Trial notes on a 63-residue minibinder for a PilZ domain

A phenylalanine on a target helix is the most distinctive residue of this site: a flat, greasy ring that the binder surrounds with side chains from two of its own helices. The target is a PilZ domain-containing protein from a Bacillota bacterium, and the binder is a small designed protein. Many PilZ domains bind the bacterial messenger cyclic di-GMP.

Target sequence: MEKRRFTRVPFRIETEITAGELKFKGEVKDLSLRGMCILTEHLLEIGTPVDILLSLTGKQSNLVIMLQGKVIRKDAESIAVYFDTVELDSFIHLKNIVAYNSTDPEKIMAEYIQGLAEIS
Starting binder sequence: QPPLPLKGIKVKMDDVAKMLKEVMKSGNPEKALDKMYKDYLDGKMSKRQFNAFIKLIQIYAAQ

A model of the two together, with the target as the first chain:
């Protein structure tokens, strides 16, 4: 008997980063509509352009999100990547994943939209 | 069902946000499309980008 309305299957967010000839996998520490933080030993330099593949795997689904971006921060064990370009079909999946992990999905969308005016 | 082949079409995240802002301001997807069509005619976006935004507007409006 379920204690919740329906059975949920947890999903993991894995990423594969391509920077020139270097390709590596990493663990997504956090994810937003504007970027992500990745736990990795490959501490790429700030400004490095990257191709990004996010994989969401679960019992009933395999979603792939394809983006391009650049490294904007590096820490001792992680890098932060800012998203520049997304495959259109991927954007809807990204939005849904971020919203699913949020307590206020409408606020996240509004902040993403308004953030454009403040970043320039 | 959109007839457009959208697989592999890449769009700028800033352009997506701008398009969604225009949709929210207008409350009318047709007005947002008119603006994007003008941008396409002015050479500010490609045909693939224009068709991709049509699909995105349809998806957003269905929510």
């Amino acid at each position: 008997m379920e204690k919740r309305r329906f059975t949920r299957v947890p999903f993991r967010i894995e990423t594969e980063i391509t920077a020139g000839e270097l390709k590596f996998k990493g663990e997504v520490k956090d994810l937003s509509l504007r970027g992500m933080c990745i736990l990795t030993e490959h501490l790429l330099e700030i400004g490095t352009p990257v191709d990004i593949l996010l994989s969401l795997t679960g019992k009933q689904s395999n979603l792939v999100i394809m983006l391009q971006g650049k490294v904007i921060r590096k820490d001792a064990e992680s890098i932060a990547v800012y998203f520049d370009t997304v495959e259109l079909d991927s954007f809807i999946h990204l939005k849904n994943i971020v919203a699913y992990n949020s307590t206020d999905p409408e606020k996240i969308m509004a902040e993403y939209i308004q953030g454009l005016a403040e970043i320039s | 069902q959109p007839p457009l082949p959208l697989k592999g079409i890449k769009v700028k995240m800033d352009d997506v946000a701008k398009m969604l802002k225009e949709v929210m301001k207008s409350g009318n997807p047709e007005k947002a499309l008119d603006k994007m069509y003008k941008d396409y005619l002015d050479g500010k976006m490609s045909k693939r980008q224009f068709n991709a935004f049509i699909k995105l507007i349809q998806i957003y409006a269905a929510q």

That phenylalanine is target Phe91. Around it lie target Leu88, Ile92, Tyr112 and Ile113, which are mostly hydrophobic, and beside them runs a target strand, Tyr82 to Glu87. In the starting design, binder Met13 reaches Phe91, Tyr112, Phe83, Asp84 and Val86, while binder Val16, Leu20 and Leu56 also rest against Phe91. Binder Ile9 and Val11 pair with the target through their backbones, at Leu88 and Val86. Charge matters at the edges, where binder Lys12 meets Asp84 and binder Asp14 meets Arg34.

All structures here are computer models, and the direction of every binding change is a computed prediction that no experiment has confirmed. Each trial is compared with the working design, which at first is the starting design.

Trial 1 is p.Leu20Met/p.Met24Arg, and predicted binding is unchanged. Both positions are on the binder's first helix. Leu20 sits against target Phe91 and Ile113; Met20 keeps both and adds Met109. Met24 only grazes Ile113, whereas Arg24 forms a salt bridge with target Glu106 and lies along Ala110. One flexible hydrophobic side chain replaces another at 20, which may be why little is lost, but the new salt bridge brings no predicted gain. The working design stays as it is.

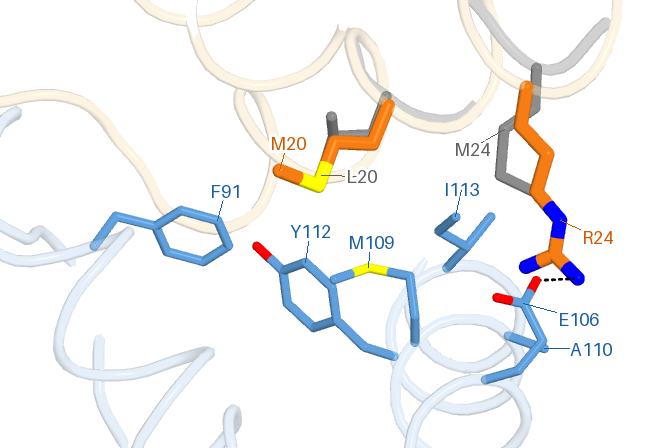
Close-up of p.Leu20Met/p.Met24Arg, with the old side chains gray, the new ones orange and target residues including Phe91, Glu106, Met109 and Ile113 blue. Throughout, dashed lines are the polar contacts of just the one model drawn; some don't hold up in repeat predictions, and the text doesn't count them.

Trial 2 is p.Lys7Gln/p.Lys10Arg/p.Met13Ile/p.Lys18Asp, and it is predicted to bind worse. The model does not settle on a reliable placement for this variant, so its new contacts cannot be read. In the working design Lys7 is close to target Asp89, Lys10 lies along Glu87, Lys18 lies along Leu116, and Met13 fills the space between the target strand and Tyr112. Ile13 is shorter and may fill that space less well, though the four substitutions are not separated. None is kept.

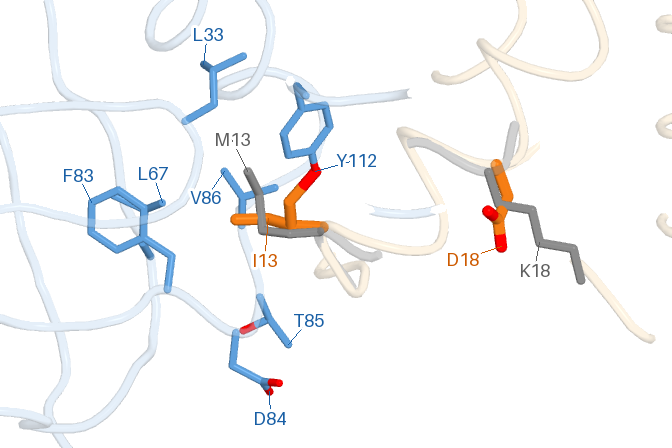
Close-up of p.Met13Ile and p.Lys18Asp, with target residues including Phe83, Asp84, Val86 and Tyr112.

Trial 3 is p.Ile9Tyr/p.Met24Lys. It is predicted to bind more tightly, and both substitutions are carried forward. Residue 9 is in the loop before the binder's strand, and Tyr9 keeps the backbone hydrogen bond with target Leu88 that Ile9 makes. Lys24 has no lasting contact with the target. Elsewhere, Lys10 now rests on Val86 and Lys55 forms a salt bridge with Asp89. That added charge pairing may contribute, but the contacts do not show which substitution is responsible.

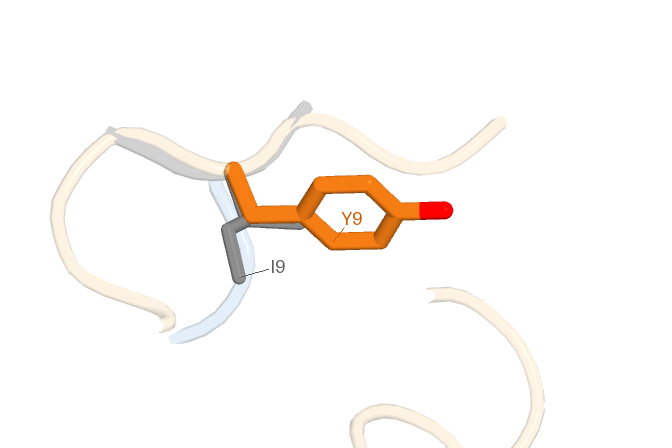
Close-up of p.Ile9Tyr, where no target residue is close enough to be drawn.

Trial 4 is p.Gly8Glu/p.Tyr9His/p.Val11Ser/p.Lys18Tyr, and it is predicted to impair binding severely. Again there is no dependable placement. Before the change, the backbones of Gly8, Tyr9 and Val11 bond to target Glu87, Leu88 and Val86 in turn, while Lys18 has no steady partner. Glu8 would bring a negative charge close to the negative Glu87, a plausible source of repulsion, but the four substitutions cannot be told apart. The working design stands.

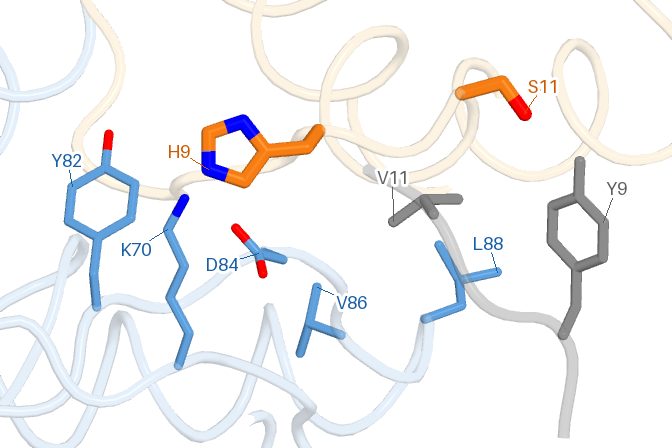
Close-up of p.Val11Ser and p.Tyr9His, laid onto the earlier design's pose, with target residues including Asp84, Val86 and Leu88.

Trial 5 is p.Lys55Arg alone, and predicted binding is unchanged. Residue 55 is on the binder's third helix. Lysine and arginine are both positively charged, and each forms the salt bridge with target Asp89, which fits the lack of change. The substitution is not kept.

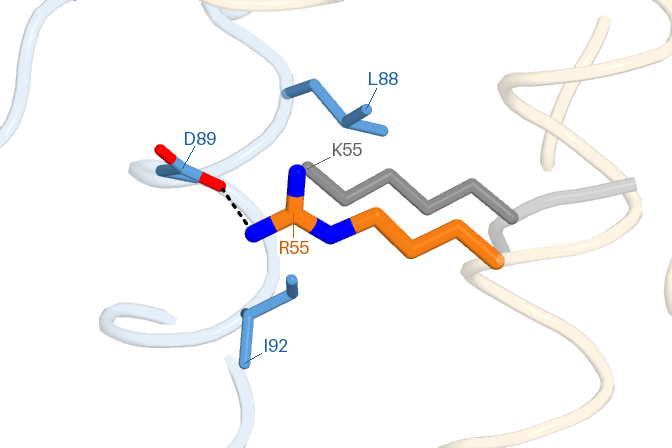
Close-up of p.Lys55Arg, with target residues Leu88, Asp89 and Ile92.

Trial 6 is p.Tyr9Ile/p.Val11Ser, and it is predicted to bind far more weakly. Tyr9 and Val11 both bond to the target strand region through their backbones, and the variant has no trustworthy pose to show whether those bonds survive. Ser11 is smaller and more polar than valine, so it may suit this mostly hydrophobic edge less well. The pair is dropped.

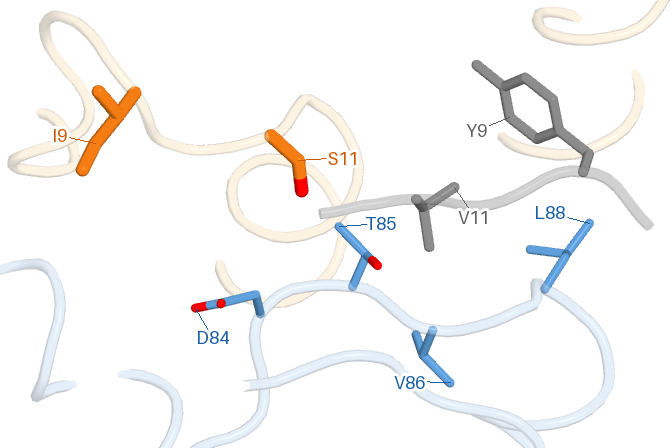
Close-up of p.Tyr9Ile/p.Val11Ser, laid onto the earlier design's pose, with target residues Asp84, Thr85, Val86 and Leu88.

Trial 7 is p.Tyr9Ile/p.Lys55Arg, and binding is predicted to be worse. Ile9 keeps the backbone hydrogen bond with target Leu88, but Arg55 now lies on Leu88 instead of pairing with Asp89, and Lys10 and Ala52 lose their contacts with Val86 and Leu88. Since p.Lys55Arg alone changes nothing, the loss points to position 9: tyrosine is preferred to isoleucine there, for reasons the direct contacts do not reveal. The larger drop with Ser11 in trial 6 suggests that serine does harm of its own. The working design keeps Tyr9 and Lys55.

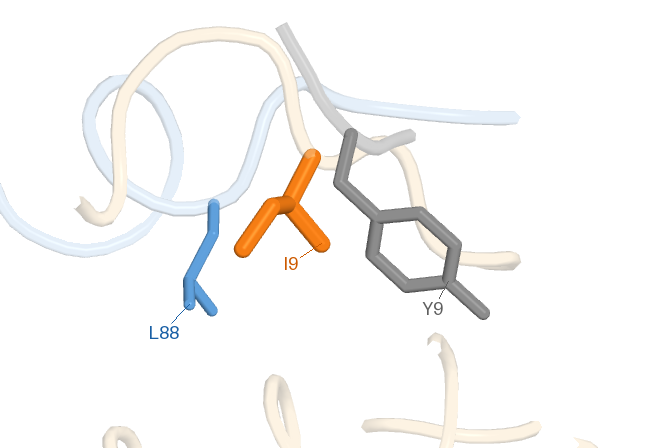
Close-up of p.Tyr9Ile, with target residue Leu88.

Trial 8 is p.Leu6Met/p.Lys10Tyr/p.Met13Leu/p.Ala17Trp, and predicted binding is reduced. The whole binder shifts. Met6 leaves target Leu88 for Met66, and Tyr10 spreads over Met66, Gln68, Val86 and Glu87. Leu13 keeps its backbone bond with Asp84 but loses Tyr112. Trp17 touches Phe6, Arg34, Phe91, Gln114 and Gly115, and its side chain bonds to the backbone of Tyr112, where Ala17 had used its own backbone. Tryptophan is far larger than alanine and may force the shift, so new contacts here do not amount to a better fit. Nothing is carried forward.

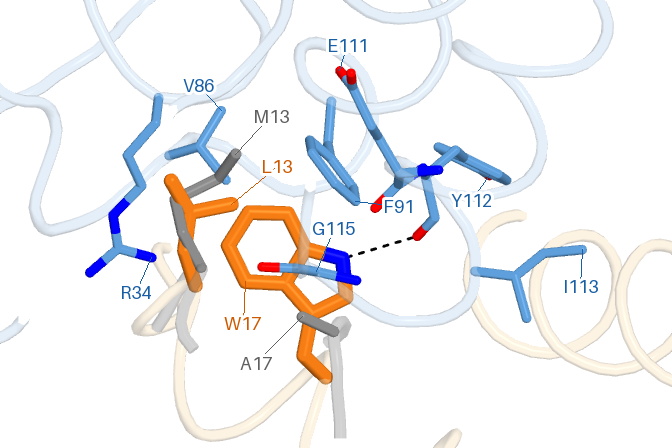
Close-up of p.Met13Leu and p.Ala17Trp, with target residues including Arg34, Val86, Phe91 and Tyr112.

Trial 9 is p.Val11Leu/p.Leu20Phe/p.Lys47Arg/p.Lys55Arg, and predicted binding is unchanged. Leu11 keeps the backbone bond with target Val86 and adds contact with Leu88. Phe20 touches Phe91, Met109 and Ile113, where Leu20 in the working design holds only Ile113. Arg55 keeps the salt bridge with Asp89, residue 47 touches nothing before or after, and Lys10 loses Val86. The hydrophobic character of 11 and 20 is preserved, which may explain why the set is tolerated. It is not adopted.

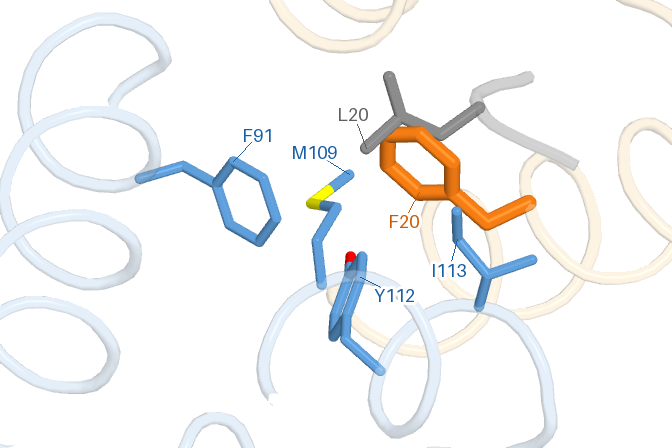
Close-up of p.Leu20Phe, with target residues Phe91, Met109, Tyr112 and Ile113.

Trial 10 is p.Asp14Phe/p.Val16Arg/p.Leu56Ile/p.Ile59Phe, and it is predicted to bind much worse. No firm placement emerges. In the working design Asp14 pairs with target Arg34, Val16 rests on Phe91 and Tyr112, Leu56 covers Leu88, Phe91 and Ile92, and Ile59 touches Ile92. Arg16 would put a charge against aromatic rings that valine covers with plain hydrophobic surface, a likely cost, though the share of each substitution is unknown. All four are set aside.

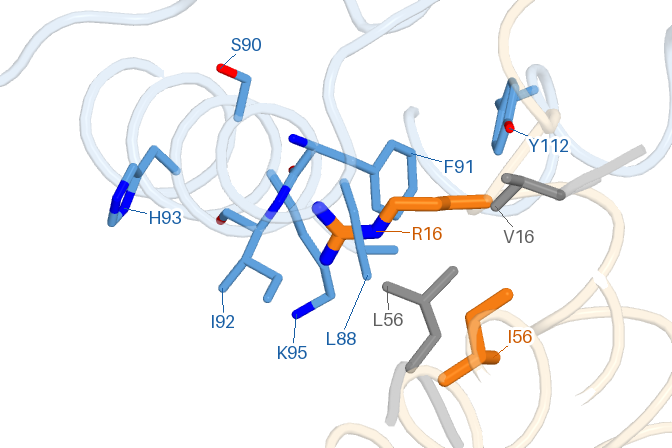
Close-up of p.Leu56Ile and p.Val16Arg, laid onto the earlier design's pose, with target residues including Leu88, Phe91, Ile92 and Tyr112.

Trial 11 is p.Leu6Tyr/p.Val16Tyr, and predicted binding is unchanged. Tyr6 stays on target Leu88. The side chain of Tyr16 bonds to the backbones of Val86 and Leu88 and lies against both residues and Phe91, but Val16's contact with Tyr112 is gone. The backbone bonds from Tyr9 to Leu88 and from Ala17 to Tyr112 are also lost. Gains and losses may roughly cancel. The working design is unaltered.

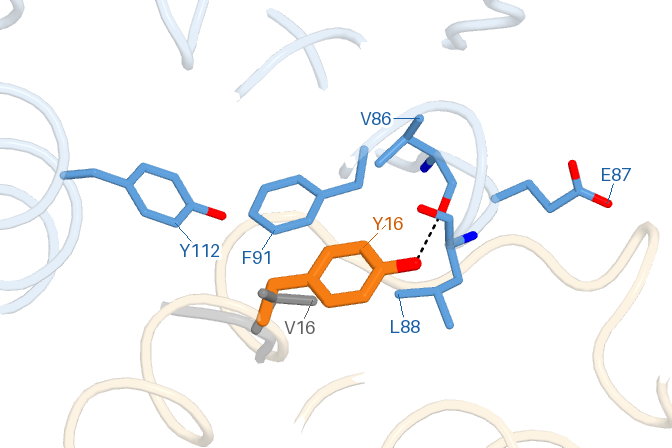
Close-up of p.Val16Tyr, with target residues including Val86, Leu88, Phe91 and Tyr112.

Trial 12 is p.Lys10Arg/p.Asp14Ser/p.Ala17Gly/p.Leu56Lys, and it is predicted to impair binding greatly. The variant has no pose worth reading. The original residues are Lys10 on target Val86, Asp14 paired with Arg34, Ala17 bonded through its backbone to Tyr112, and Leu56 against Leu88, Phe91 and Ile92. Lys56 would bring a charge into that hydrophobic cluster, which may be costly, but the effects are not separated. The working design remains.

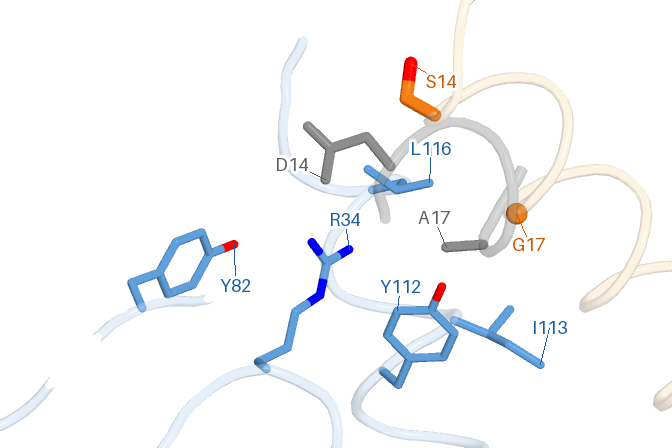
Close-up of p.Ala17Gly and p.Asp14Ser, laid onto the earlier design's pose, with target residues including Arg34, Tyr112 and Leu116.

Trial 13 is p.Leu4Val alone, and predicted binding is unchanged. Residue 4 is in the binder's opening loop and has no steady contact with the target as either leucine or valine, which fits the result. Leu4 stays.

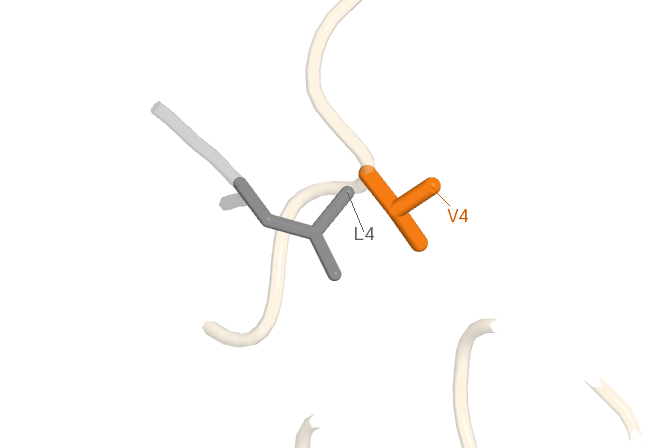
Close-up of p.Leu4Val, where no target residue is close enough to be drawn.

Trial 14 is p.Leu20Phe/p.Asn51Ala/p.Lys55Arg/p.Ile59Val. It is predicted to improve binding, and all four substitutions enter the working design. Phe20 adds target Phe91 to the existing contact with Ile113, Arg55 moves from Asp89 to Ile92, and Val59 stays on Ile92. Residue 51 touches nothing in either form. Aromatic Phe20 suits a hydrophobic patch, but it brought no gain in the company of trial 9, so the credit stays with the group.

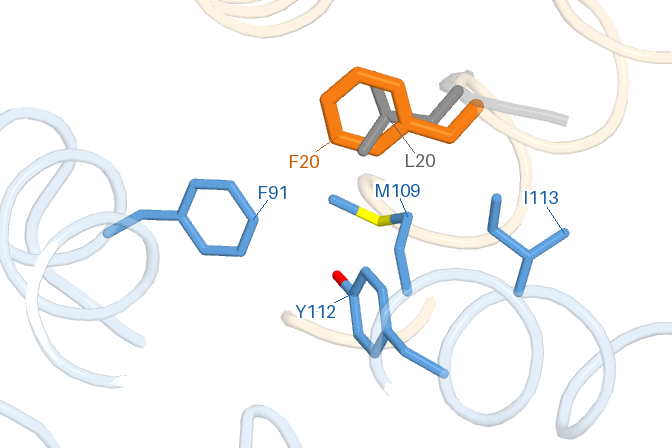
Close-up of p.Leu20Phe, with target residues Phe91, Met109, Tyr112 and Ile113.

Trial 15 is p.Phe53Asn alone. It is predicted to bind better, and Asn53 is carried forward. Neither Phe53 nor Asn53 touches the target, so direct contact does not explain the gain. Other residues do adjust: Lys10 reaches target Thr85, Phe20 reaches Tyr112 and Tyr60 reaches Ile113, while Ala52 leaves Leu88. The effect belongs to this substitution, but its cause is open.

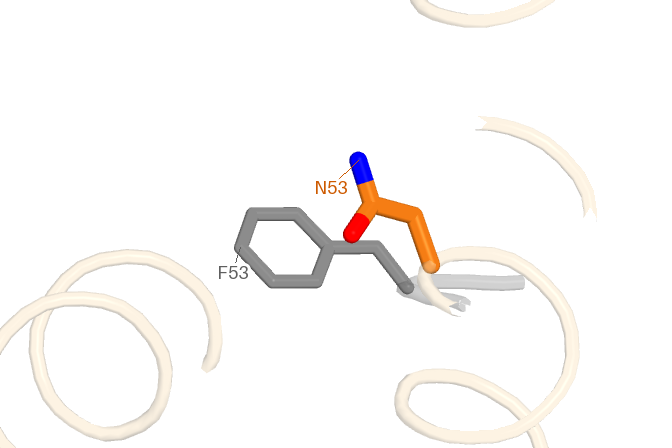
Close-up of p.Phe53Asn, where no target residue is close enough to be drawn.

Trial 16 is p.Asn28Asp alone, and predicted binding is unchanged. Residue 28 is in a loop away from the target, and neither form makes contact. Tyr60 and Gln63 lose their touches on target Ile113 and Met109, apparently at little cost. Asn28 is retained.

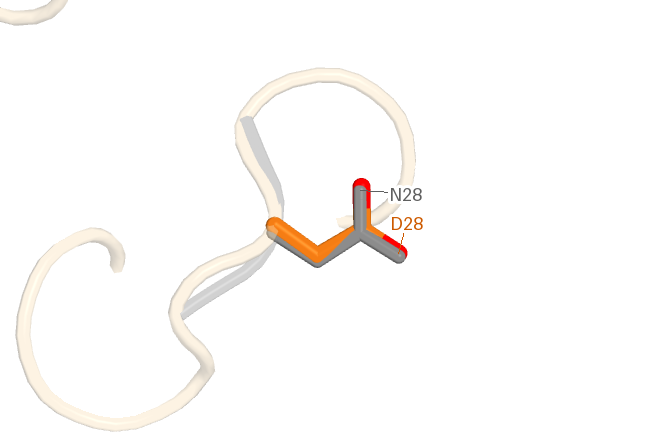
Close-up of p.Asn28Asp, where no target residue is close enough to be drawn.

Trial 17 is p.Met13Tyr/p.Lys21Met, and it is predicted to bind more weakly. Tyr13 keeps all of Met13's contacts and adds target Leu33, Arg34 and Leu67, with a side-chain hydrogen bond to the backbone of Leu33. Met21 stays on Ile113, as Lys21 does. The contacts therefore do not explain the loss; the greater bulk of tyrosine may strain the fit. Met13 and Lys21 remain.

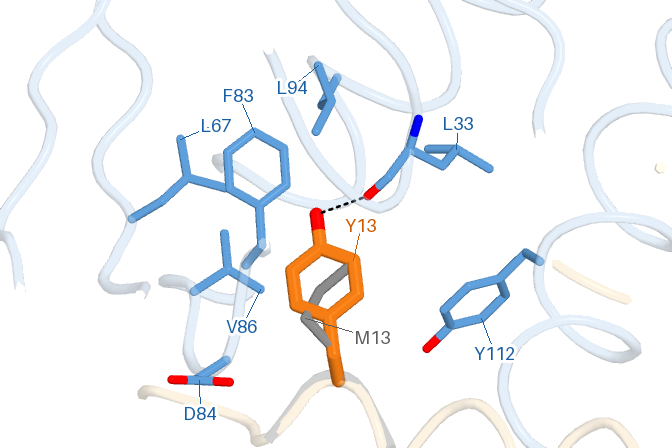
Close-up of p.Met13Tyr, with target residues including Leu33, Phe83, Asp84, Val86 and Tyr112.

Trial 18 is p.Leu4Val/p.Pro5Asp/p.Asp14Asn. It is predicted to bind more tightly, and all three substitutions are kept. Residues 4 and 5 have no steady target contact before or after. At 14, a hydrogen bond from Asn14 to target Arg34 replaces the salt bridge from Asp14, so a polar link survives without the charge. Val4 alone made no difference in trial 13, which leaves Asp5 and Asn14 as the likelier contributors, unseparated.

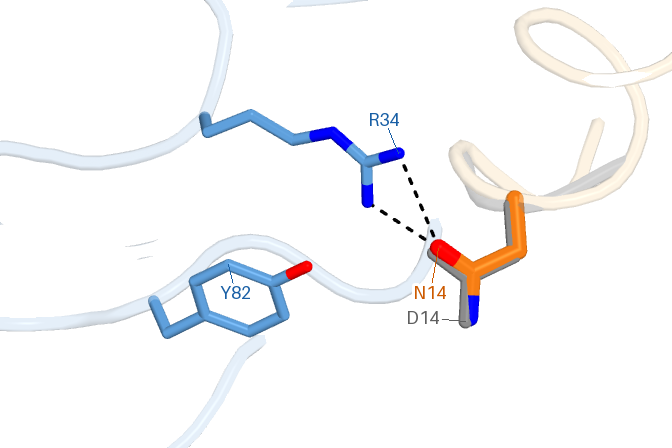
Close-up of p.Asp14Asn, with target residues Arg34 and Tyr82.

The design from trial 18 is the overall best, and it is predicted to bind far better than the starting design.

Best binder sequence: QPPVDLKGYKVKMNDVAKMFKEVKKSGNPEKALDKMYKDYLDGKMSKRQFAANIRLIQVYAAQ

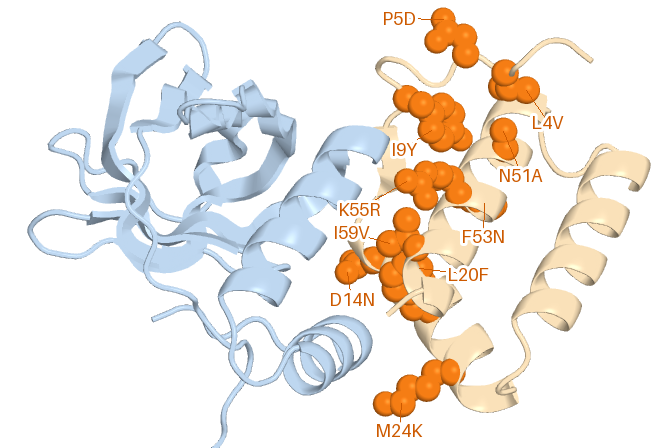
The whole final complex, with the target pale blue, the binder pale orange and the side chains that differ from the start shown as orange spheres.

What the predictions favor is a hydrophobic core around target Phe91, framed by backbone pairing and a few polar contacts. Met13 is its anchor: isoleucine, leucine and tyrosine each appear only in weaker variants, always with other changes. Position 16 favors a neutral side chain that can cover Phe91, with valine kept and tyrosine tolerated, while arginine appears only in a much weaker group. Position 20 accepts leucine, methionine or phenylalanine, and position 56 keeps leucine against Leu88 and Phe91.

Along the target strand, position 11 favors valine or leucine, and serine is best avoided. Position 9 favors tyrosine over isoleucine. Small Ala17 suits the backbone bond to Tyr112; glycine and tryptophan appear there only in losing combinations. Position 14 favors a polar partner for Arg34, either aspartate or asparagine, and position 55 takes lysine or arginine. The predictions also warn against counting contacts, since variants with more of them can fare worse, and against ignoring residues that never touch the target, as Asn53 shows.